Scientist: The binder covers a helical surface, with both charged and hydrophobic side chains, on the C-terminal domain-containing protein of the TetR/AcrR regulator family from Tissierellia.

The target sequence is MSQKKIDIKNKLAQSFKEQMLKHPFEKITIKMITDDAGVIRPTFYNYYQDKNAVFENILKEELFDPLYALVDIGMEREAIRMIFTYFGKNQEFYNRAFKTTGQNSFEEILVNMLTEFLFHIFDKRSKKINNSVKSLSNKDIAVYYTVGLVYVLKIWMLQNSNNDNSIDKIIDAYHFLVSHSLTDIFEID

The starting design, a 64-residue minibinder, is SEEERREEEIEEVKEAIKEIEEELEELEEERDRSGGERREEIERRMKILRIVLGYLKQILLELM

Folding the sequences together gives this model.
């Protein structure tokens, strides 16, 4: 994609972000986005199928491309912290984004993209699966962990003030939760 | 211990930062010798690595 086309695509995404900070997602029209970006309405459809697709582009460029690069350098252990840090820095936008509903909601888009990312890690780090979980595919397992992660992220972001101690605590809790059984979590012998 | 794990994480993040900074230096040299699609490809990679570097530096600051 040429540099000029990349600039227009990014300008539309930035305009969408500005509109999301001012209006409910459902009230944002393509015309509002293109007027703010200084282009005509048909130009939007050269880059995005609909408004929901803009969420996917923002997540790809700002979170997932960096996350994939993080894995490439062998730092996948830091992926959870990068995710929480990213959403914490963009809390106003994403709190509004999580309120979207219907087909292809922001949450559905995020779950799909995180599932693909986790599946990539599993595939890259493929090892023999414990016999007890073989009835679940690698994709099933990725979905299971993704739904849990997104739930914790949503609750953390919607209910907590976002500070460094809060991030460390929720990350530690999440890691403990996913690495231990219920009997360990509740200290049941 | 928690302190030992924290210190190990700090050292791993420091090493990753160093590796990324070295890769960026190599890419910068190659970019300066390149044009067209190769130059655009290098610039795209450098953009992504600068984002990762920013996050790793922030993570390091929070850990220390």
């Amino acid at each position: 994609m040429s540099q000029k086309k990349i600039d227009i695509k990014n300008k539309l995404a930035q305009s969408f972000k500005e509109q999301m900070l001012k209006h409910p997602f459902e009230k944002i029209t393509i015309k509002m986005i293109t007027d703010d970006a200084g282009v005509i309405r048909p130009t939007f459809y050269n880059y995005y199928q609909d408004k929901n697709a803009v969420f996917e582009n923002i997540l790809k460029e700002e979170l997932f491309d960096p996350l994939y690069a993080l894995v490439d350098i062998g730092m996948e252990r830091e992926a959870i912290r990068m995710i929480f840090t990213y959403f914490g820095k963009n809390q106003e936008f994403y709190n509004r984004a999580f309120k979207t509903t219907g087909q292809n909601s922001f949450e559905e888009i995020l779950v799909n993209m995180l599932t693909e990312f986790l599946f990539h890690i599993f595939d890259k780090r493929s090892k023999k699966i414990n016999n007890s979980v073989k009835s679940l595919s690698n994709k099933d397992i990725a979905v299971y962990y993704t739904v849990g992660l997104v739930y914790v992220l949503k609750i953390w972001m919607l209910q907590n003030s976002n500070n460094d101690n809060s991030i460390d605590k929720i990350i530690d809790a999440y890691h403990f939760l996913v690495s231990h059984s219920l009997t360990d979590i509740f200290e049941i012998d | 211990s928690e302190e030992e794990r924290r210190e190990e994480e700090i050292e791993e993040v420091k090493e990753a930062i160093k590796e990324i900074e070295e890769e960026l230096e190599e890419l910068e040299e190659e970019r300066d010798r390149s044009g067209g699609e190769r130059r655009e490809e290098i610039e795209r990679r450098m953009k992504i690595l600068r984002i990762v570097l920013g996050y790793l530096k922030q993570i390091l600051l929070e850990l220390m």

Colleague: The structures and binding changes are all computed, not measured. Each variant is compared with the parent sequence, the best design up to that point.

Scientist: Binder V52, in helix 2, rests on target P66. Does V52I reduce predicted affinity?

Colleague: Yes, it seems to decrease. Isoleucine also reaches target A69 and L70, but binder Q58 loses its hydrogen bond to target K89. The extra methyl may crowd a snug site.

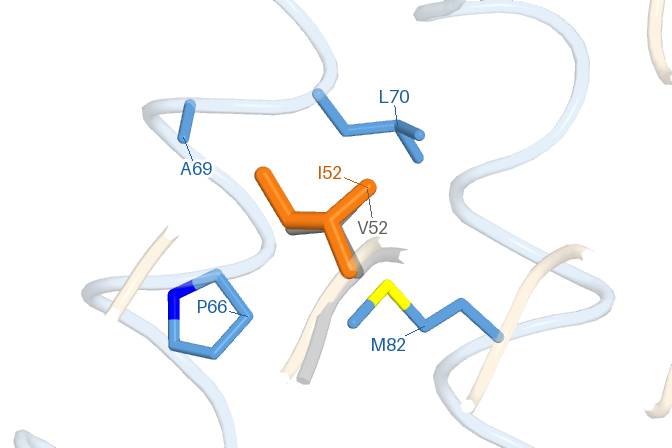
V52I beside target P66, A69, L70 and M82, with the old side chain gray, the new one orange and target residues blue. In every panel, a dashed line is a polar contact in that particular model; some don't hold up in repeat predictions, and the text doesn't count them.

Scientist: Binder E9, in helix 1, forms a salt bridge with target R81 but lies against the like-charged E78. Is it true that E9A leaves binding unaffected?

Colleague: Yes, essentially, in the prediction. Alanine makes no lasting contact, so losing attraction and repulsion together may cancel out.

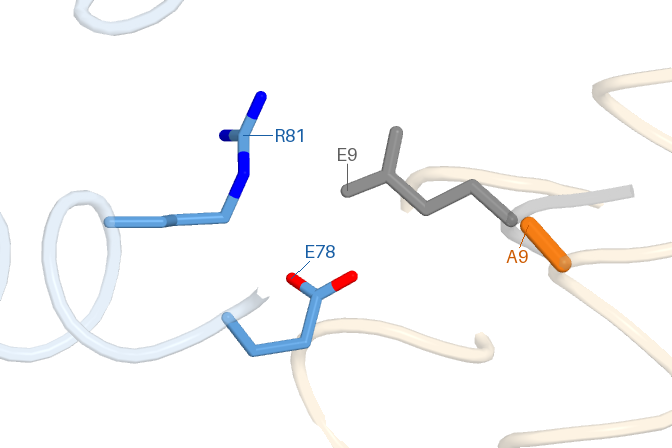
E9A with target E78 and R81.

Scientist: Binder I48, in helix 2, leans on target D65. Is I48Y worth pursuing?

Colleague: No, it is predicted to bind far worse. Tyrosine hydrogen-bonds to D65 and touches target P66, while binder K47 gains a salt bridge with target E61. Those gains don't explain the drop; perhaps the ring is too bulky here.

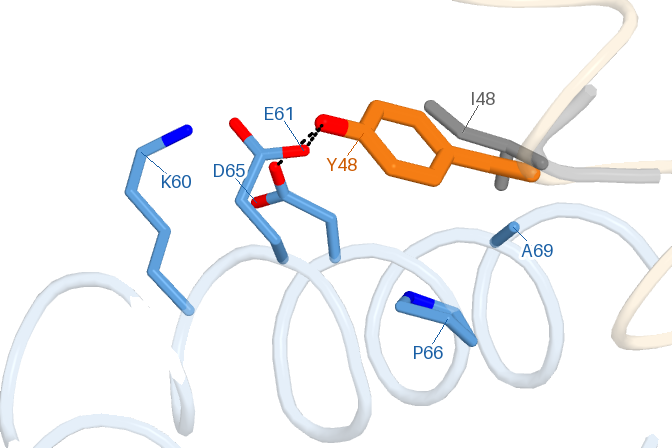
I48Y with target K60, E61, D65, P66 and A69.

Scientist: Binder I20, in helix 1, meets target I73. How would you categorise I20L?

Colleague: As affinity-neutral in the model. Leucine keeps that hydrophobic contact, which apparently tolerates either branching pattern.

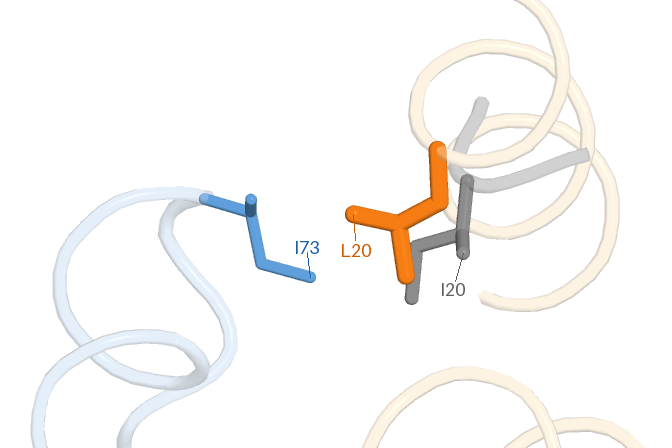
I20L with target I73.

Scientist: Binder I59, in helix 2, sits against target R81. Suppose I59L were present. Would this be a poorer binder?

Colleague: No, a better one is predicted, so I59L enters the parent sequence. Leucine touches both target E78 and R81, although binder Q58 loses its bond to target K89. Branching farther from the backbone may fit their carbon stems better, and leucine generally favors helices.

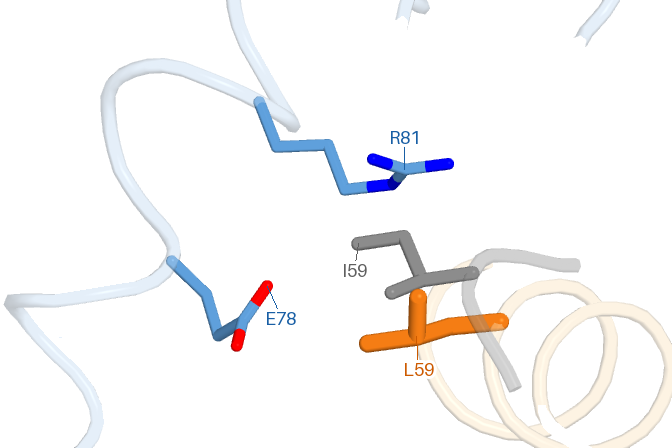
I59L with target E78 and R81.

Scientist: Binder Y55, in helix 2, now hydrogen-bonds to target E78 and lies across R81, M82 and T85. Does Y55V reduce affinity?

Colleague: Yes, predicted affinity falls sharply. Valine reaches only M82, and binder E62 ends up near the like-charged target D168. A short side chain probably leaves much of this patch uncovered.

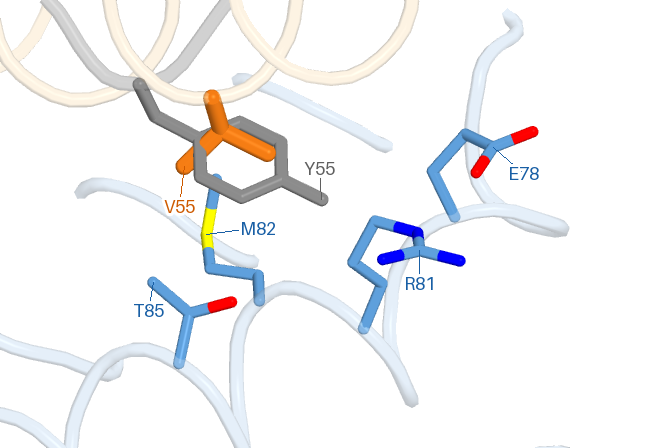
Y55V with target E78, R81, M82 and T85.

Scientist: In this parent sequence, binder E9 just sits near the negative charge of target E78. Would E9H leave binding unaffected?

Colleague: No, modelled binding rises, and E9H is carried forward. Histidine nestles against E78 and hydrogen-bonds to it, while binder E19 gains contact with target I73. Since alanine made no difference earlier, supplying a partner for E78 probably matters beyond removing the charge.

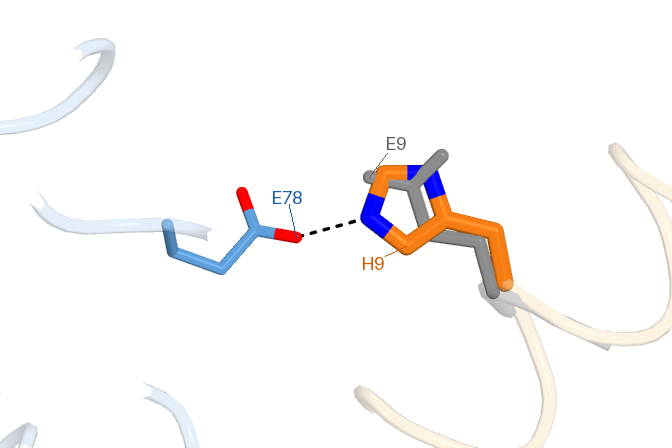
E9H with target E78.

Scientist: Binder R44, in helix 2, has no stable contact with the target. Is R44L worth pursuing?

Colleague: No, it is expected to bind worse. Leucine makes no stable contact either, so the contacts leave this unexplained.

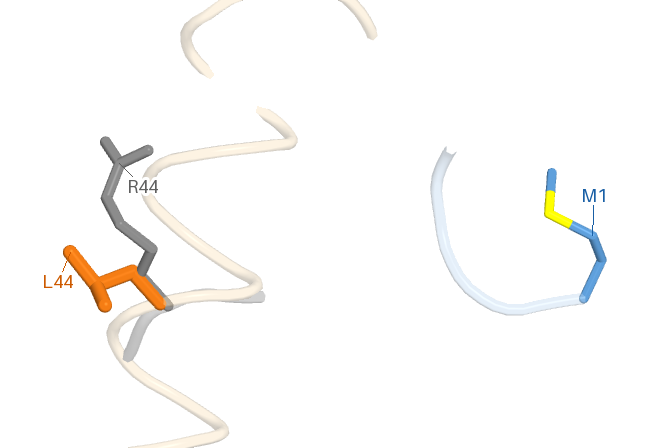
R44L with target M1.

Scientist: Binder A16, in helix 1, touches target M75. Which category does A16L fall into?

Colleague: Strongly affinity-reducing, by prediction. Leucine contacts target I73 as well as M75, and binder Y55 gains a hydrogen bond to target E78, but binder E19 and I20 both lose I73. The larger side chain may prop the helix away from the surface.

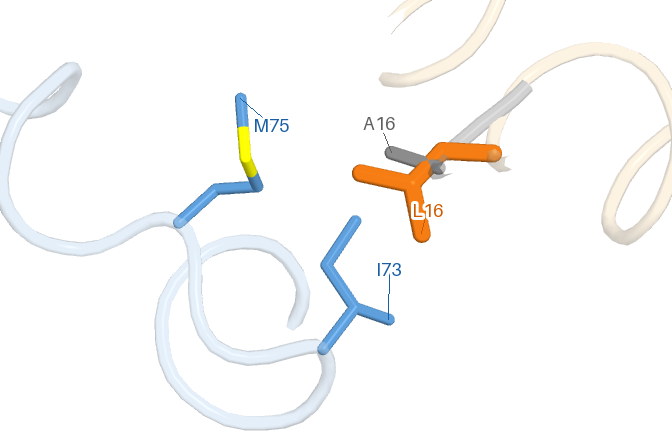
A16L with target I73 and M75.

Scientist: Suppose binder R44, still without a steady partner, is swapped as R44Y. Would that make a poorer binder?

Colleague: No, the prediction is a better one, and R44Y joins the parent sequence. Tyrosine lies against target E61 and D65 and hydrogen-bonds to D65, while binder E40 picks up target I6. A ring with a polar tip seems to engage this acidic patch in a way leucine cannot.

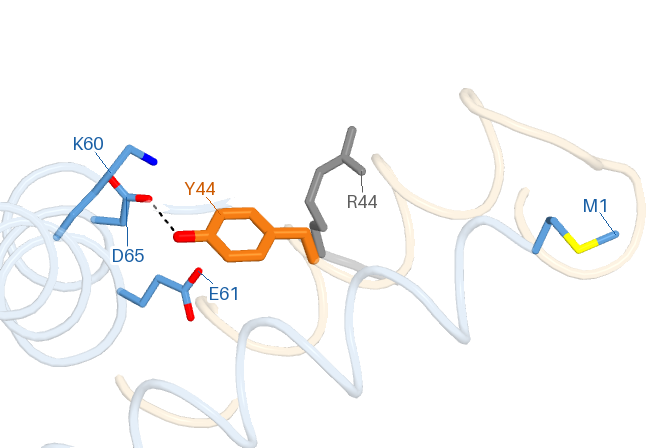
R44Y with target M1, K60, E61 and D65.

Scientist: Binder E62, near the end of helix 2, forms a salt bridge with target R81. Does E62L reduce affinity?

Colleague: No, computed affinity seems steady. Leucine touches target D164 instead, and binder Q58 regains its bond to target K89. The bridge may be dispensable, or the new contacts may compensate.

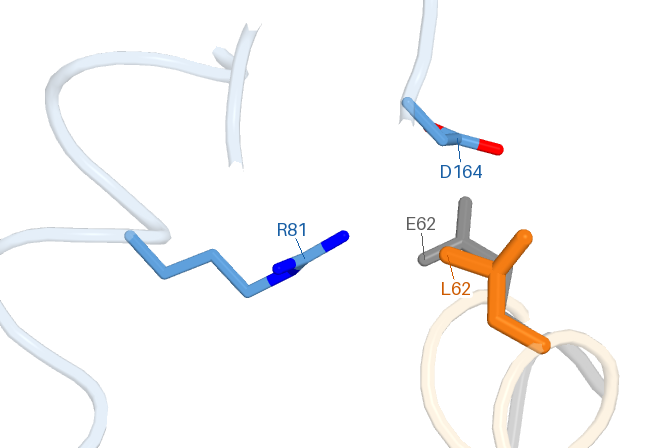
E62L with target R81 and D164.

Scientist: Binder E40, in helix 2, touches target S2 and I6 and hydrogen-bonds to the backbone of Q3. Is it true that E40L leaves binding unaffected?

Colleague: Yes, little change is predicted. Leucine keeps S2 and I6 without the hydrogen bond, and binder E37 bonds to the backbone of target M1. This edge of the site seems accommodating.

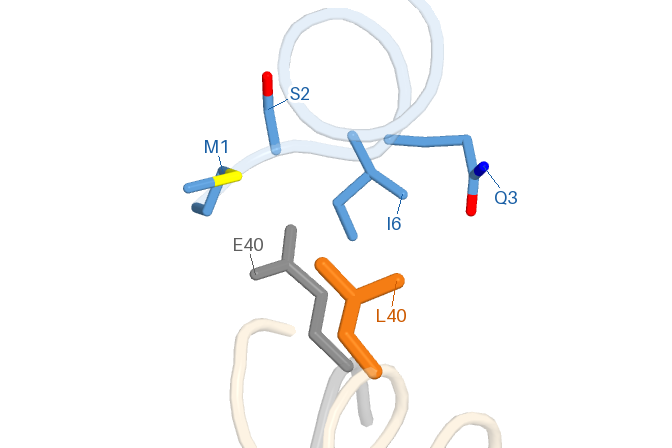
E40L with target M1, S2, Q3 and I6.

Scientist: Binder I48 now rests on both target D65 and P66. Is I48T worth pursuing?

Colleague: Not for binding, which the model leaves about the same. Threonine keeps both contacts, and binder Y55 gains a hydrogen bond to target E78. Given the tyrosine variant, compact shape probably matters more at 48 than hydrophobicity.

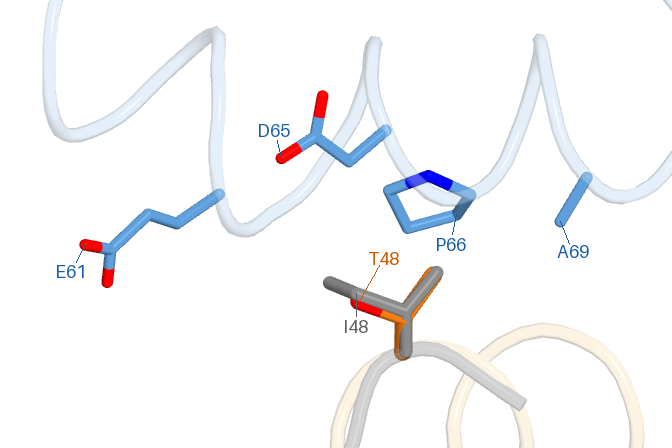
I48T with target E61, D65, P66 and A69.

Scientist: Binder Y44 lies on target E61 and D65, with a hydrogen bond to D65. How would you categorise Y44W?

Colleague: Affinity-reducing, according to the prediction. Tryptophan keeps those interactions, but binder E40 loses target I6, and binder K47 loses its salt bridge with target E61. The wider ring may unsettle its neighbors.

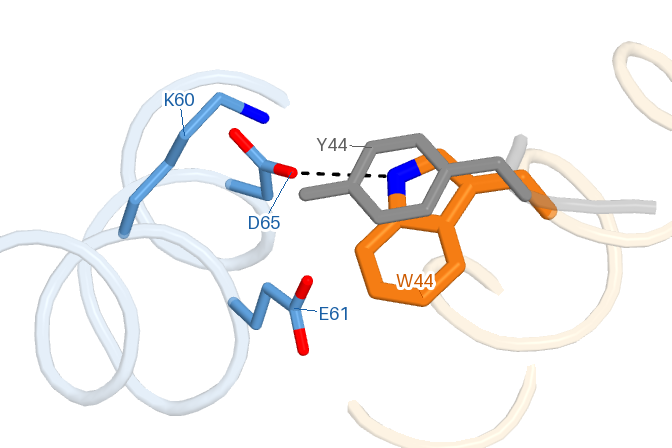
Y44W with target K60, E61 and D65.

Scientist: Binder Y55 covers target R81, M82 and T85. With Y55F, would we have a poorer binder?

Colleague: No, it is expected to be about as good. Phenylalanine contacts target L70, E78, R81 and M82, and binder V52 also reaches M82. Set beside valine, this suggests the ring matters and the hydroxyl is optional.

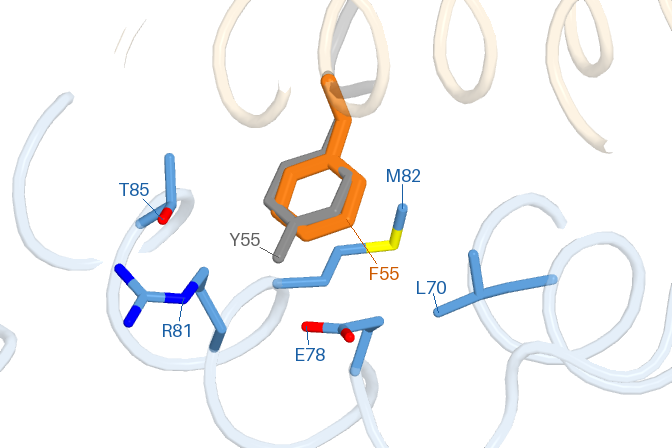
Y55F with target L70, E78, R81, M82 and T85.

Scientist: Binder L56, in helix 2, only grazes target L70, I73 and M75. Does L56M reduce affinity?

Colleague: No, it holds steady in the model. Flexible methionine settles against M75, but apparently that adds little.

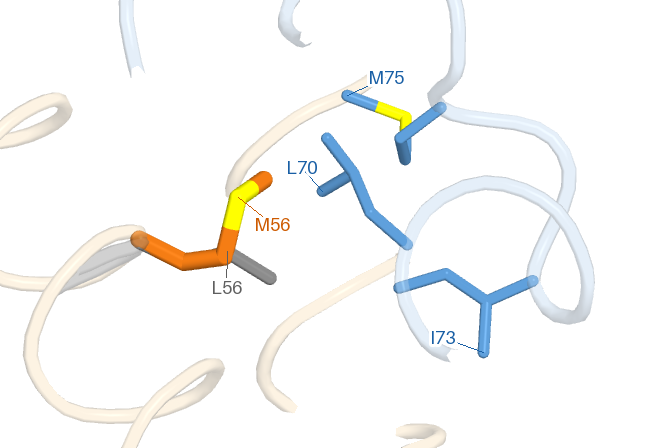
L56M with target L70, I73 and M75.

Scientist: Binder E40 still touches target S2 and I6 and bonds to the Q3 backbone. Would E40I leave binding unaffected?

Colleague: Yes, predicted binding is essentially unchanged. Isoleucine lies against S2, Q3 and I6 with no hydrogen bond. As with leucine, nonpolar contact seems an even trade.

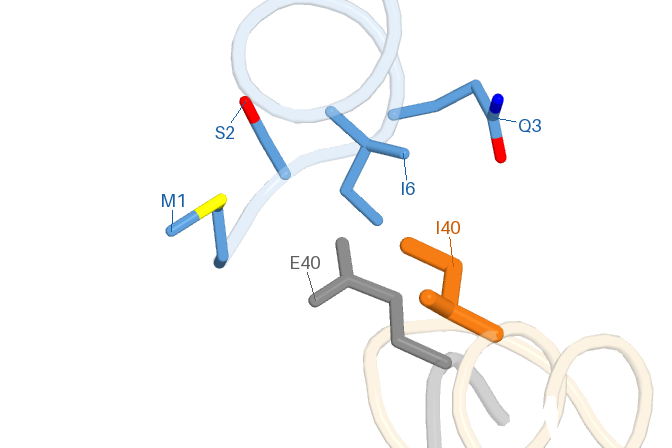
E40I with target M1, S2, Q3 and I6.

Scientist: Which design comes out best overall?

Colleague: The one carrying I59L, E9H and R44Y. It is predicted to bind far better than the start, with a confidently modelled interface.

Its sequence is SEEERREEHIEEVKEAIKEIEEELEELEEERDRSGGERREEIEYRMKILRIVLGYLKQLLLELM

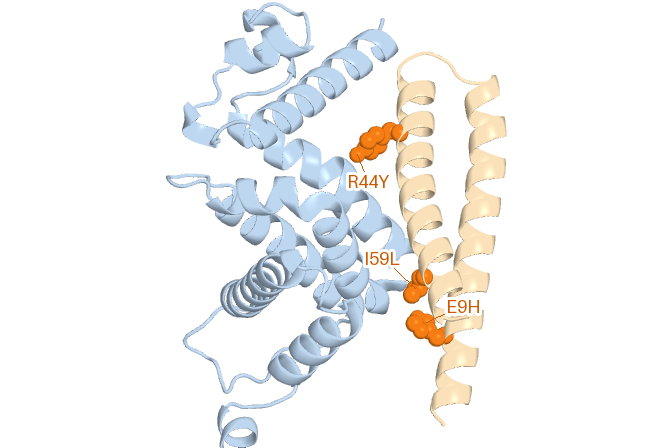
The final complex, with the target pale blue, the binder pale orange and side chains that differ from the start as orange spheres.

Scientist: So what does this target want from a binder?

Colleague: The predictions favor an aromatic ring at binder position 55, over target R81 and M82, and leucine at 59, beside target E78. They also favor hydrogen-bond partners for the target's acids: histidine at 9 for E78, and tyrosine at 44 for D65, where leucine and tryptophan both fall short.

Close-fitting positions appear to need compact side chains: alanine at 16 against target M75, isoleucine or threonine at 48 against D65 and P66, and valine at 52 against P66 and L70. Binder positions 20, 40, 56 and 62 tolerate the swaps tried, without gain. The predictions argue against enlarging 16, 48 or 52, even when that adds contacts, and against giving up the ring at 55.